# Side-chain swaps in a minibinder against DNA polymerase III subunit chi

The site on DNA polymerase III subunit chi posed a mixed chemical problem. Aromatic rings and prolines lay among charged side chains and exposed loop backbone, so a binder had to cover nonpolar surface while accommodating the polar groups beside it.

Target sequence: MSSNTDSRPEGRHWFYLLPQDTESARLLYAARLTDKAWRQGDRICLVCNPGEQVEALDTMLWQFSPESFLPHRQLASSNEPCPERIGLFAGNPAPEDWDTVIVLGETLPADADRFQRLALIANSNPQTLNQARAHFRQLRELGIEARVHDARRGAQRG

Starting minibinder, 84 residues: MFEELVKGLPKNVKSDEDLEFFIFILKKNAHKFIYKRGLGEESNRFIEEAREEMVKKSEGLEGDEFKKLVDEFKKEIKDWVDSL

Backbone model:
Amino acid sequence: MSSNTDSRPEGRHWFYLLPQDTESARLLYAARLTDKAWRQGDRICLVCNPGEQVEALDTMLWQFSPESFLPHRQLASSNEPCPERIGLFAGNPAPEDWDTVIVLGETLPADADRFQRLALIANSNPQTLNQARAHFRQLRELGIEARVHDARRGAQRG
Amino acid sequence: MFEELVKGLPKNVKSDEDLEFFIFILKKNAHKFIYKRGLGEESNRFIEEAREEMVKKSEGLEGDEFKKLVDEFKKEIKDWVDSL
């Protein structure tokens, strides 16, 4: 009941900045965020580019940890039911269907100001960083200030 | 029904790589089996717990002991499937 109410204190948005410069490191981090949210009962949508990125993400979710089971599907439309609670989508997810939205592709989804939790993931690759900074600015123009998690400084945290 | 869950699982698991492949195939089979039939998250939890227990018990096992563990796991899954 209360996990989806207006009184939820964690309707926050995050910008994650990773030290690595590879796409696989971004996808691995996304899989770890998904695993954490899944274990908390969340519905998670990973917004990604079609083709190579969505296929690599699909594989990563199956293989990144032998200790995890993250059932998921690639969605063809925003209306497709997702009983797995993890959906990979190259379009605009409906805000009310998802508790966490992870943005990995080049386009920030429509209605971004209506999502409960957005995660933007960037790393040291300049193109990826510039993409994520543009998304961060777009969120700010919508009145949203994402919190920054700079893993480059916290690489030894744990 | 049970055959879908065990399809393609390696018969001999002698290394961490063999176990990783076993687990990967099991995850794919379980996903297809559960969601094709609309069985829901109770079934997710059962399969996940059975798999985690098997992996824990597999530490330090070799040869016939590991084969026996895999056979026991398959029997547990079959009993569960028969109860559905």

All structures and outcomes here came from computed predictions, and no affinity was measured.

In the starting model, binder helices 2 and 3 faced target W62, the loop from S65 to H72, and P83 to R85. Each variant was built on and compared with the template, meaning the best design up to that point.

## Variant 1: Y35R/N44E

Predicted affinity fell sharply with Y35R/N44E. Binder Y35, on helix 2, had rested against target P71, P83 and E84, and binder N44, on helix 3, against target F69. The variant could not be placed reliably. New charges may have suited these largely nonpolar contacts poorly, but the pair did not reveal each swap's share.

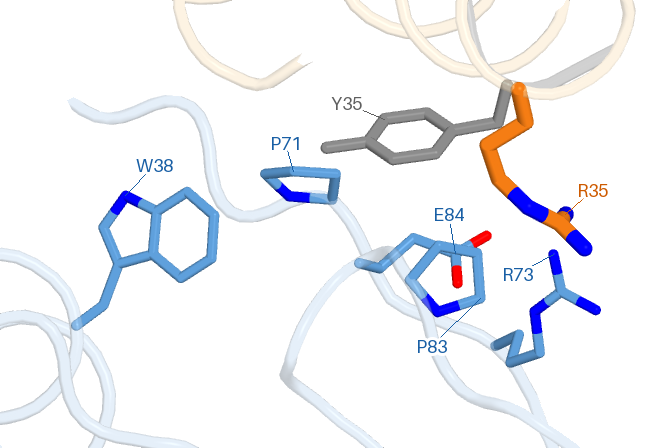
Y35R overlaid on the template pose near target P71, P83 and E84, with the old side chain gray, the new one orange and target residues blue. Dashes in these pictures mark polar contacts in a single prediction; the description keeps to bonds found in a majority of the models.

## Variant 2: K27V/Y35N

K27V/Y35N was predicted to bind far more weakly. From helix 2, binder K27 had hydrogen-bonded to the backbone of target W62, S65 and S68 while lying against W62 and F69. No dependable pose remained. Valine cannot donate those bonds, and asparagine lacks tyrosine's broad ring, so either swap could have contributed.

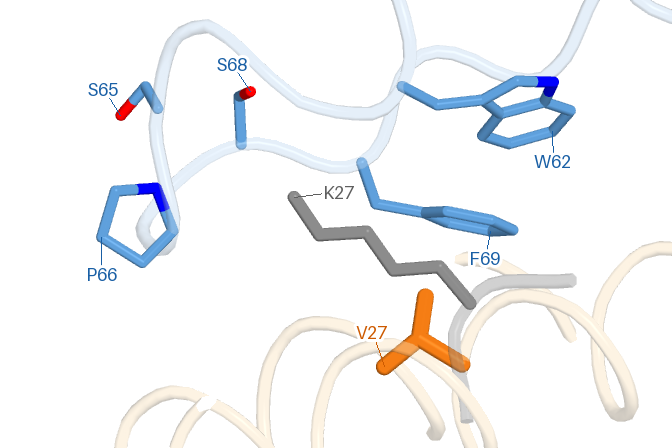
K27V overlaid on the template pose near target W62, S65, S68 and F69.

## Variant 3: R51I

The calculation strongly disfavored R51I. Binder R51, on helix 3, had donated a hydrogen bond to the backbone of target P66. Isoleucine cannot make that bond and also has a very different shape, branching right beside the backbone. Without a trustworthy pose, these effects could not be separated.

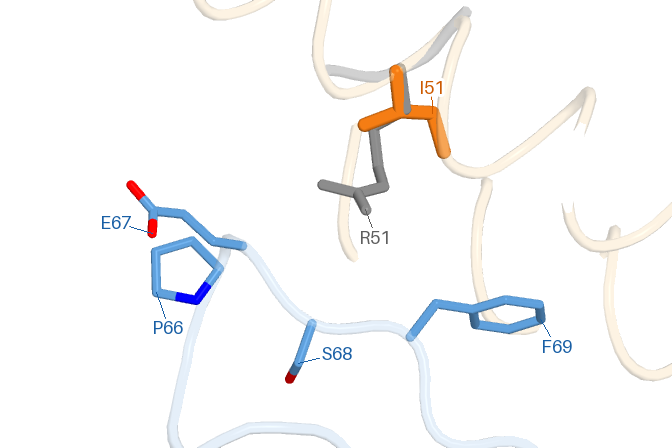
R51I overlaid on the template pose beside target P66 through F69.

## Variant 4: R51I/E52K

R51I/E52K was predicted to bind much worse. Binder E52, next along helix 3, had only grazed target E67. As with R51I alone, no convincing complex emerged, so reversing the neighboring charge did not compensate for the isoleucine.

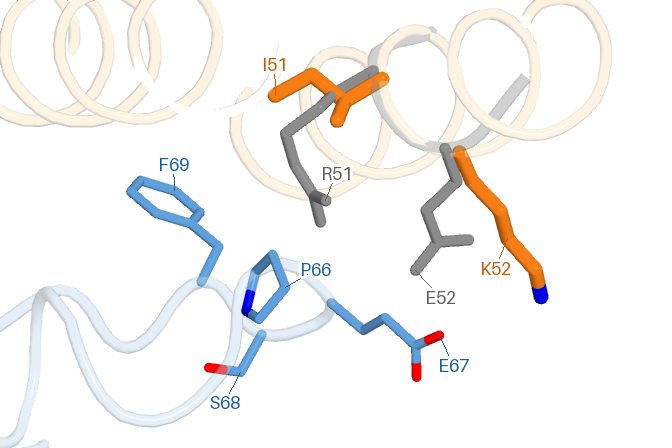
R51I/E52K overlaid on the template pose beside target P66 through F69.

## Variant 5: N44R

N44R was predicted to be very harmful, and the starting design remained the template. The binder's compact asparagine had sat against target F69, whereas the variant had no reliable placement. A long, charged arginine may have been hard to accommodate beside that ring.

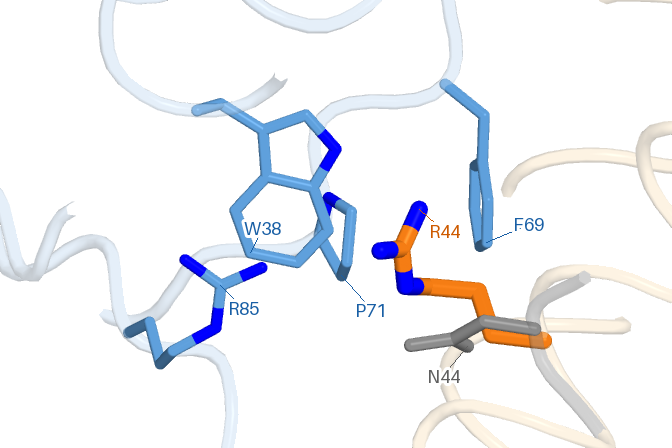
N44R overlaid on the template pose among target W38, F69, P71 and R85.

## Variant 6: E52K

With E52K alone, predicted affinity rose, and the swap was carried forward. It removed a negative charge from the vicinity of target E67, and binder E48 gained a salt bridge to target R39. These changes plausibly outweighed the cost of putting the new lysine near that same positive arginine.

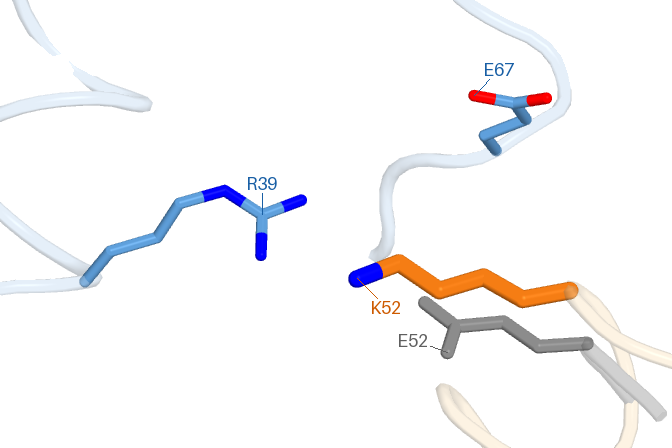
E52K with target R39 and E67.

## Variant 7: E20N/L26F

E20N/L26F was predicted to bind more tightly, and both helix 2 swaps joined the template. Neither position had held a steady target contact. Afterward, binder N20 just brushed target P66, and F26 still had no steady partner on the target. Elsewhere, binder I34 settled against target F69, and binder V55 against target P66 and E67. A small adjustment in how the helices sat could explain this, though neither swap could be credited alone.

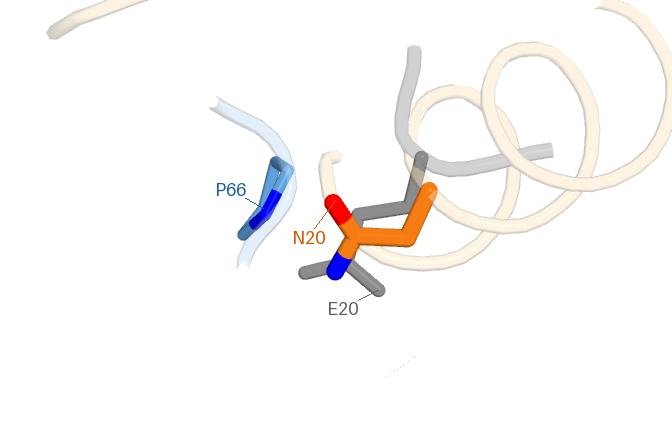
E20N with target P66.

## Variant 8: K27L

Predicted affinity dropped steeply with K27L. Leucine offered nonpolar surface for target W62 and F69, but no ammonium group to bond with backbone carbonyls, and the binder's position became uncertain. This single swap suggested that lysine's reach and polar tip mattered, consistent with K27V/Y35N.

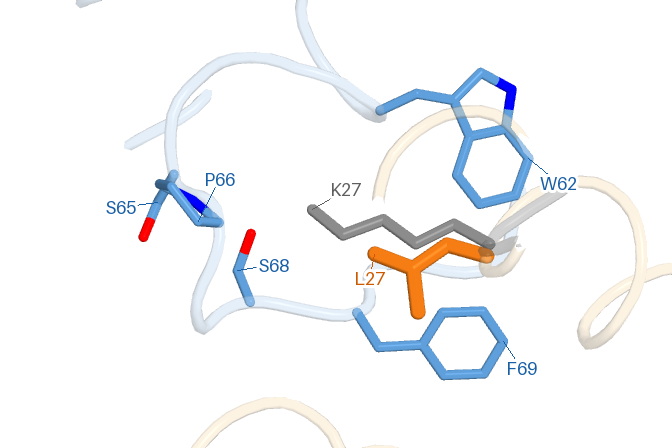
K27L overlaid on the template pose near target W62, S65, S68 and F69.

## Variant 9: K52L

K52L was predicted to be harmless but no real gain, so the template kept lysine. Binder K52 by now lay against target E67, and leucine did likewise. Binder F24 picked up target T59, while binder I34 and V55 lost their recent contacts. The earlier benefit of E52K may therefore have come more from removing glutamate than from adding a positive charge.

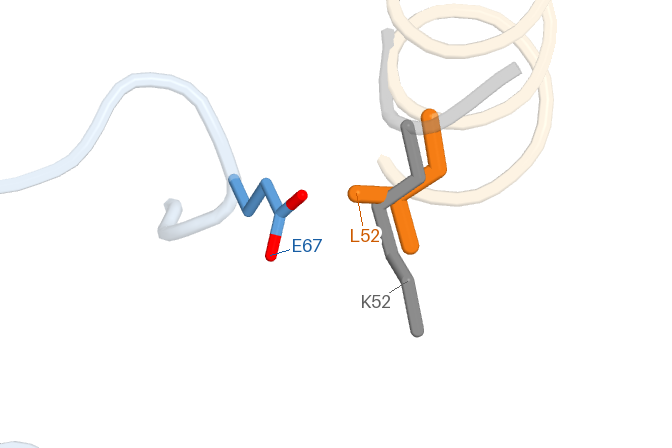
K52L with target E67.

## Variant 10: R51E

R51E was heavily disfavored by the calculation. In the template, binder R51 hydrogen-bonded to the backbone of target P66 and S68 and leaned on F69. The variant gave no credible pose. A carboxylate would probably have been unwelcome among backbone carbonyls and beside acidic target E67.

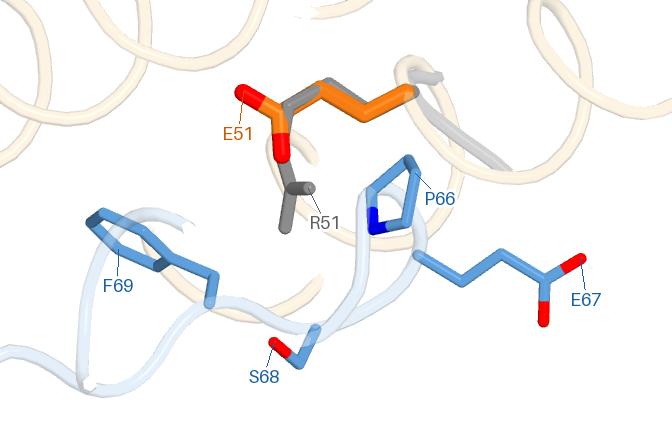
R51E overlaid on the template pose beside target P66 through F69.

## Variant 11: R51L

R51L was predicted to bind far more tightly and became the template. Leucine gave up arginine's hydrogen bonds and nestled against target E67. Meanwhile, binder K27 gained a bond to the backbone of target P66, binder F24 reached target T59, and binder E48 met target S68.

Arginine's bonds were thus dispensable, and a smaller residue may have let the interface seat more closely. The contrast with R51I might reflect shape, since leucine branches farther from the backbone and suits helices better. However, isoleucine was tested before E20N/L26F entered the template, so the backgrounds also differed.

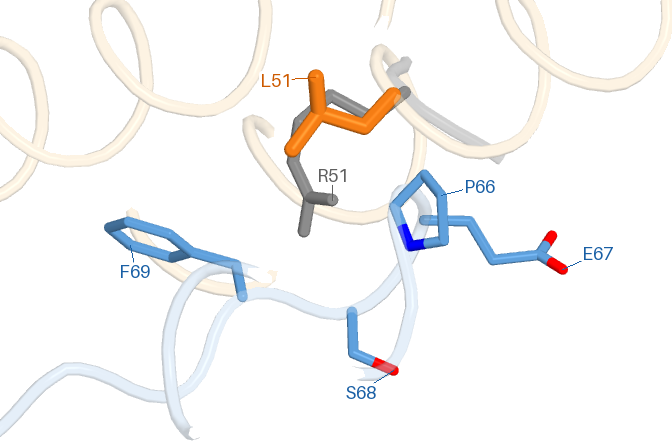
R51L with target P66, E67, S68 and F69.

## Variant 12: I23Y/K28E

A large fall in predicted affinity followed I23Y/K28E. On helix 2, binder I23 had touched target P66, and binder K28 had lain along target W62. The variant could not be positioned with confidence. Tyrosine may have crowded the loop, or glutamate may have been a poorer partner for the tryptophan ring.

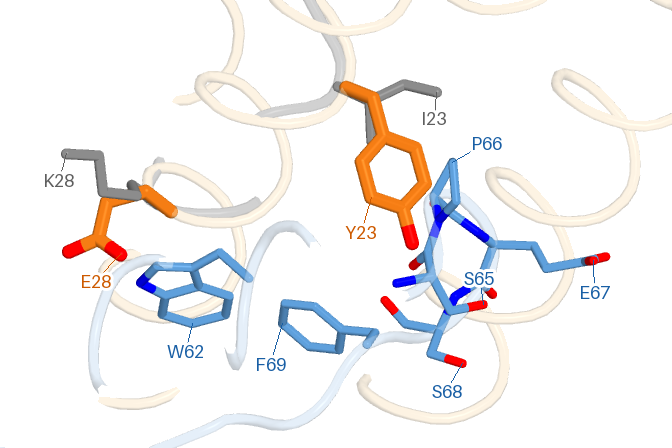
I23Y/K28E overlaid on the template pose near target W62 and S65 through F69.

## Variant 13: Y35D/V55R

Y35D/V55R was predicted to bind far worse. Binder D35 formed a salt bridge with target R73, but it sat near negative E84 and lost tyrosine's packing on target P71, P83 and E84. On helix 3, binder R55 kept valine's contact with target P66 but not E67. The new salt bridge apparently could not repay these losses, although neither swap was isolated.

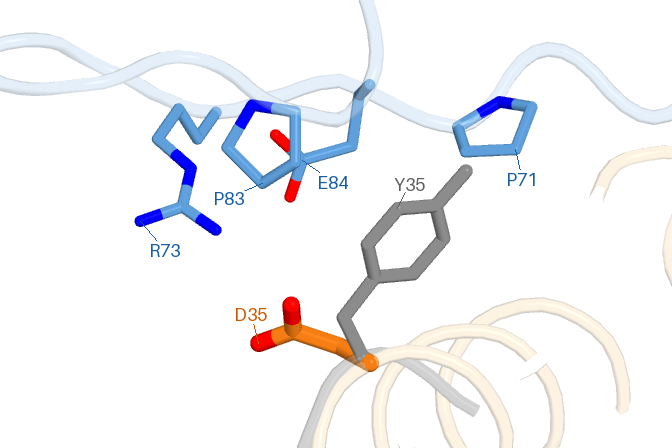
Y35D with target P71, R73, P83 and E84.

## Variant 14: I23W

The calculation disfavored I23W. Despite its size, tryptophan only skimmed target P66, where isoleucine had packed. Binder E48 also lost contact with target F69 and came near the like charge of target D35. The bulky ring probably fitted poorly and shifted the binder.

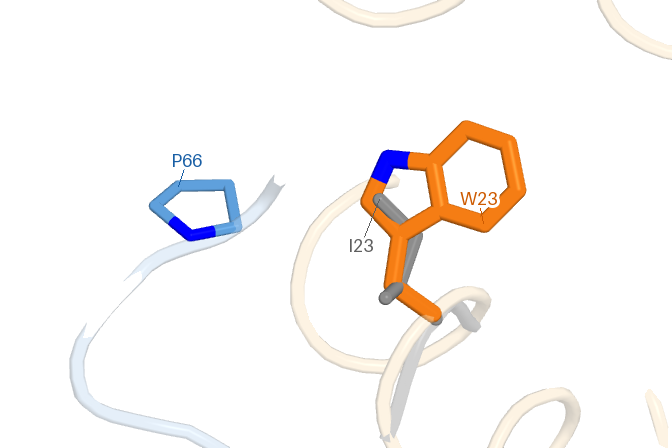
I23W with target P66.

## Variant 15: H31I

H31I was predicted to weaken binding greatly. Binder H31, on helix 2, had packed against target W62, P71 and E84 while hydrogen-bonding to E84 and the H72 backbone. Isoleucine contacted target W62, F69 and P71 but could form neither bond. Binder N44 gained target W38, binder F24 lost target T59, and binder E48 approached acidic target D35. Nonpolar packing alone seemed unable to replace histidine's polar contacts.

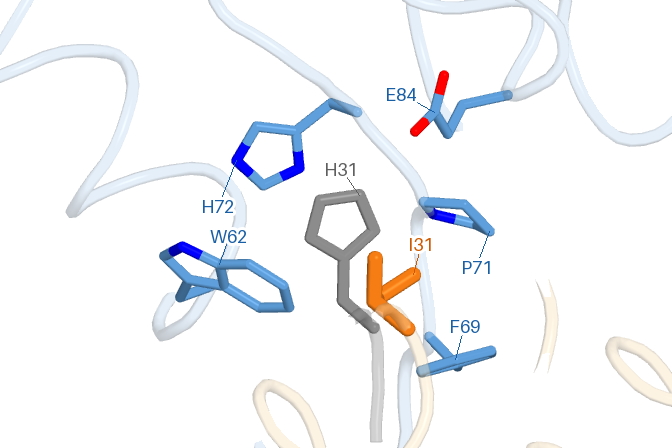
H31I with target W62, F69, P71, H72 and E84.

## The final template: E20N/L26F/R51L/E52K

The best design carried E20N/L26F/R51L/E52K. It was predicted to bind far better than the start, with a confidently modelled interface.

Final sequence: MFEELVKGLPKNVKSDEDLNFFIFIFKKNAHKFIYKRGLGEESNRFIEEALKEMVKKSEGLEGDEFKKLVDEFKKEIKDWVDSL

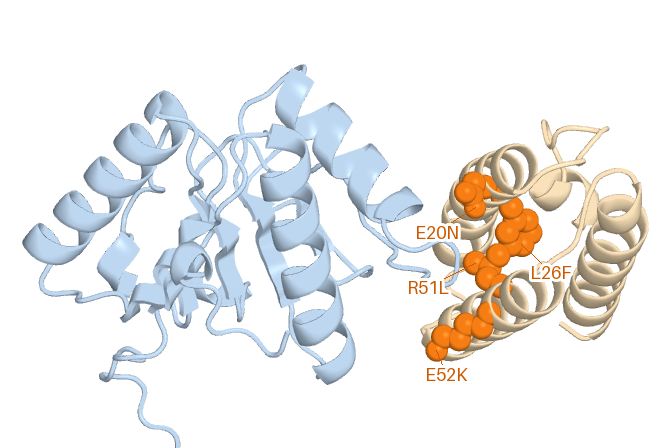
The final complex, with the target pale blue, the binder pale orange and the E20N/L26F/R51L/E52K side chains as orange spheres.

## What the predictions favored

On binder helix 2, the predictions favored side chains that combined packing with hydrogen bonding: K27 for the backbone of target W62, S65, P66 and S68, and H31 for target H72 and E84. Around them, binder I23 met target P66, binder F24 and K28 covered target W62, and the ring of binder Y35 lay on target P71 and P83. Binder A30, I34, N44 and I47 surrounded target F69.

On helix 3, the favored arrangement had leucine at 51 and a nonacidic residue at 52 beside target E67, with V55 against target P66 and E67. Binder E41 and E48 supplied salt bridges to target R85 and R39, respectively.

The calculations argued against aliphatic replacements at binder positions 27 and 31, tryptophan at 23, arginine at 44, and glutamate or isoleucine at 51. Replacing binder Y35 was also disfavored each time, although it was only ever tested alongside another swap.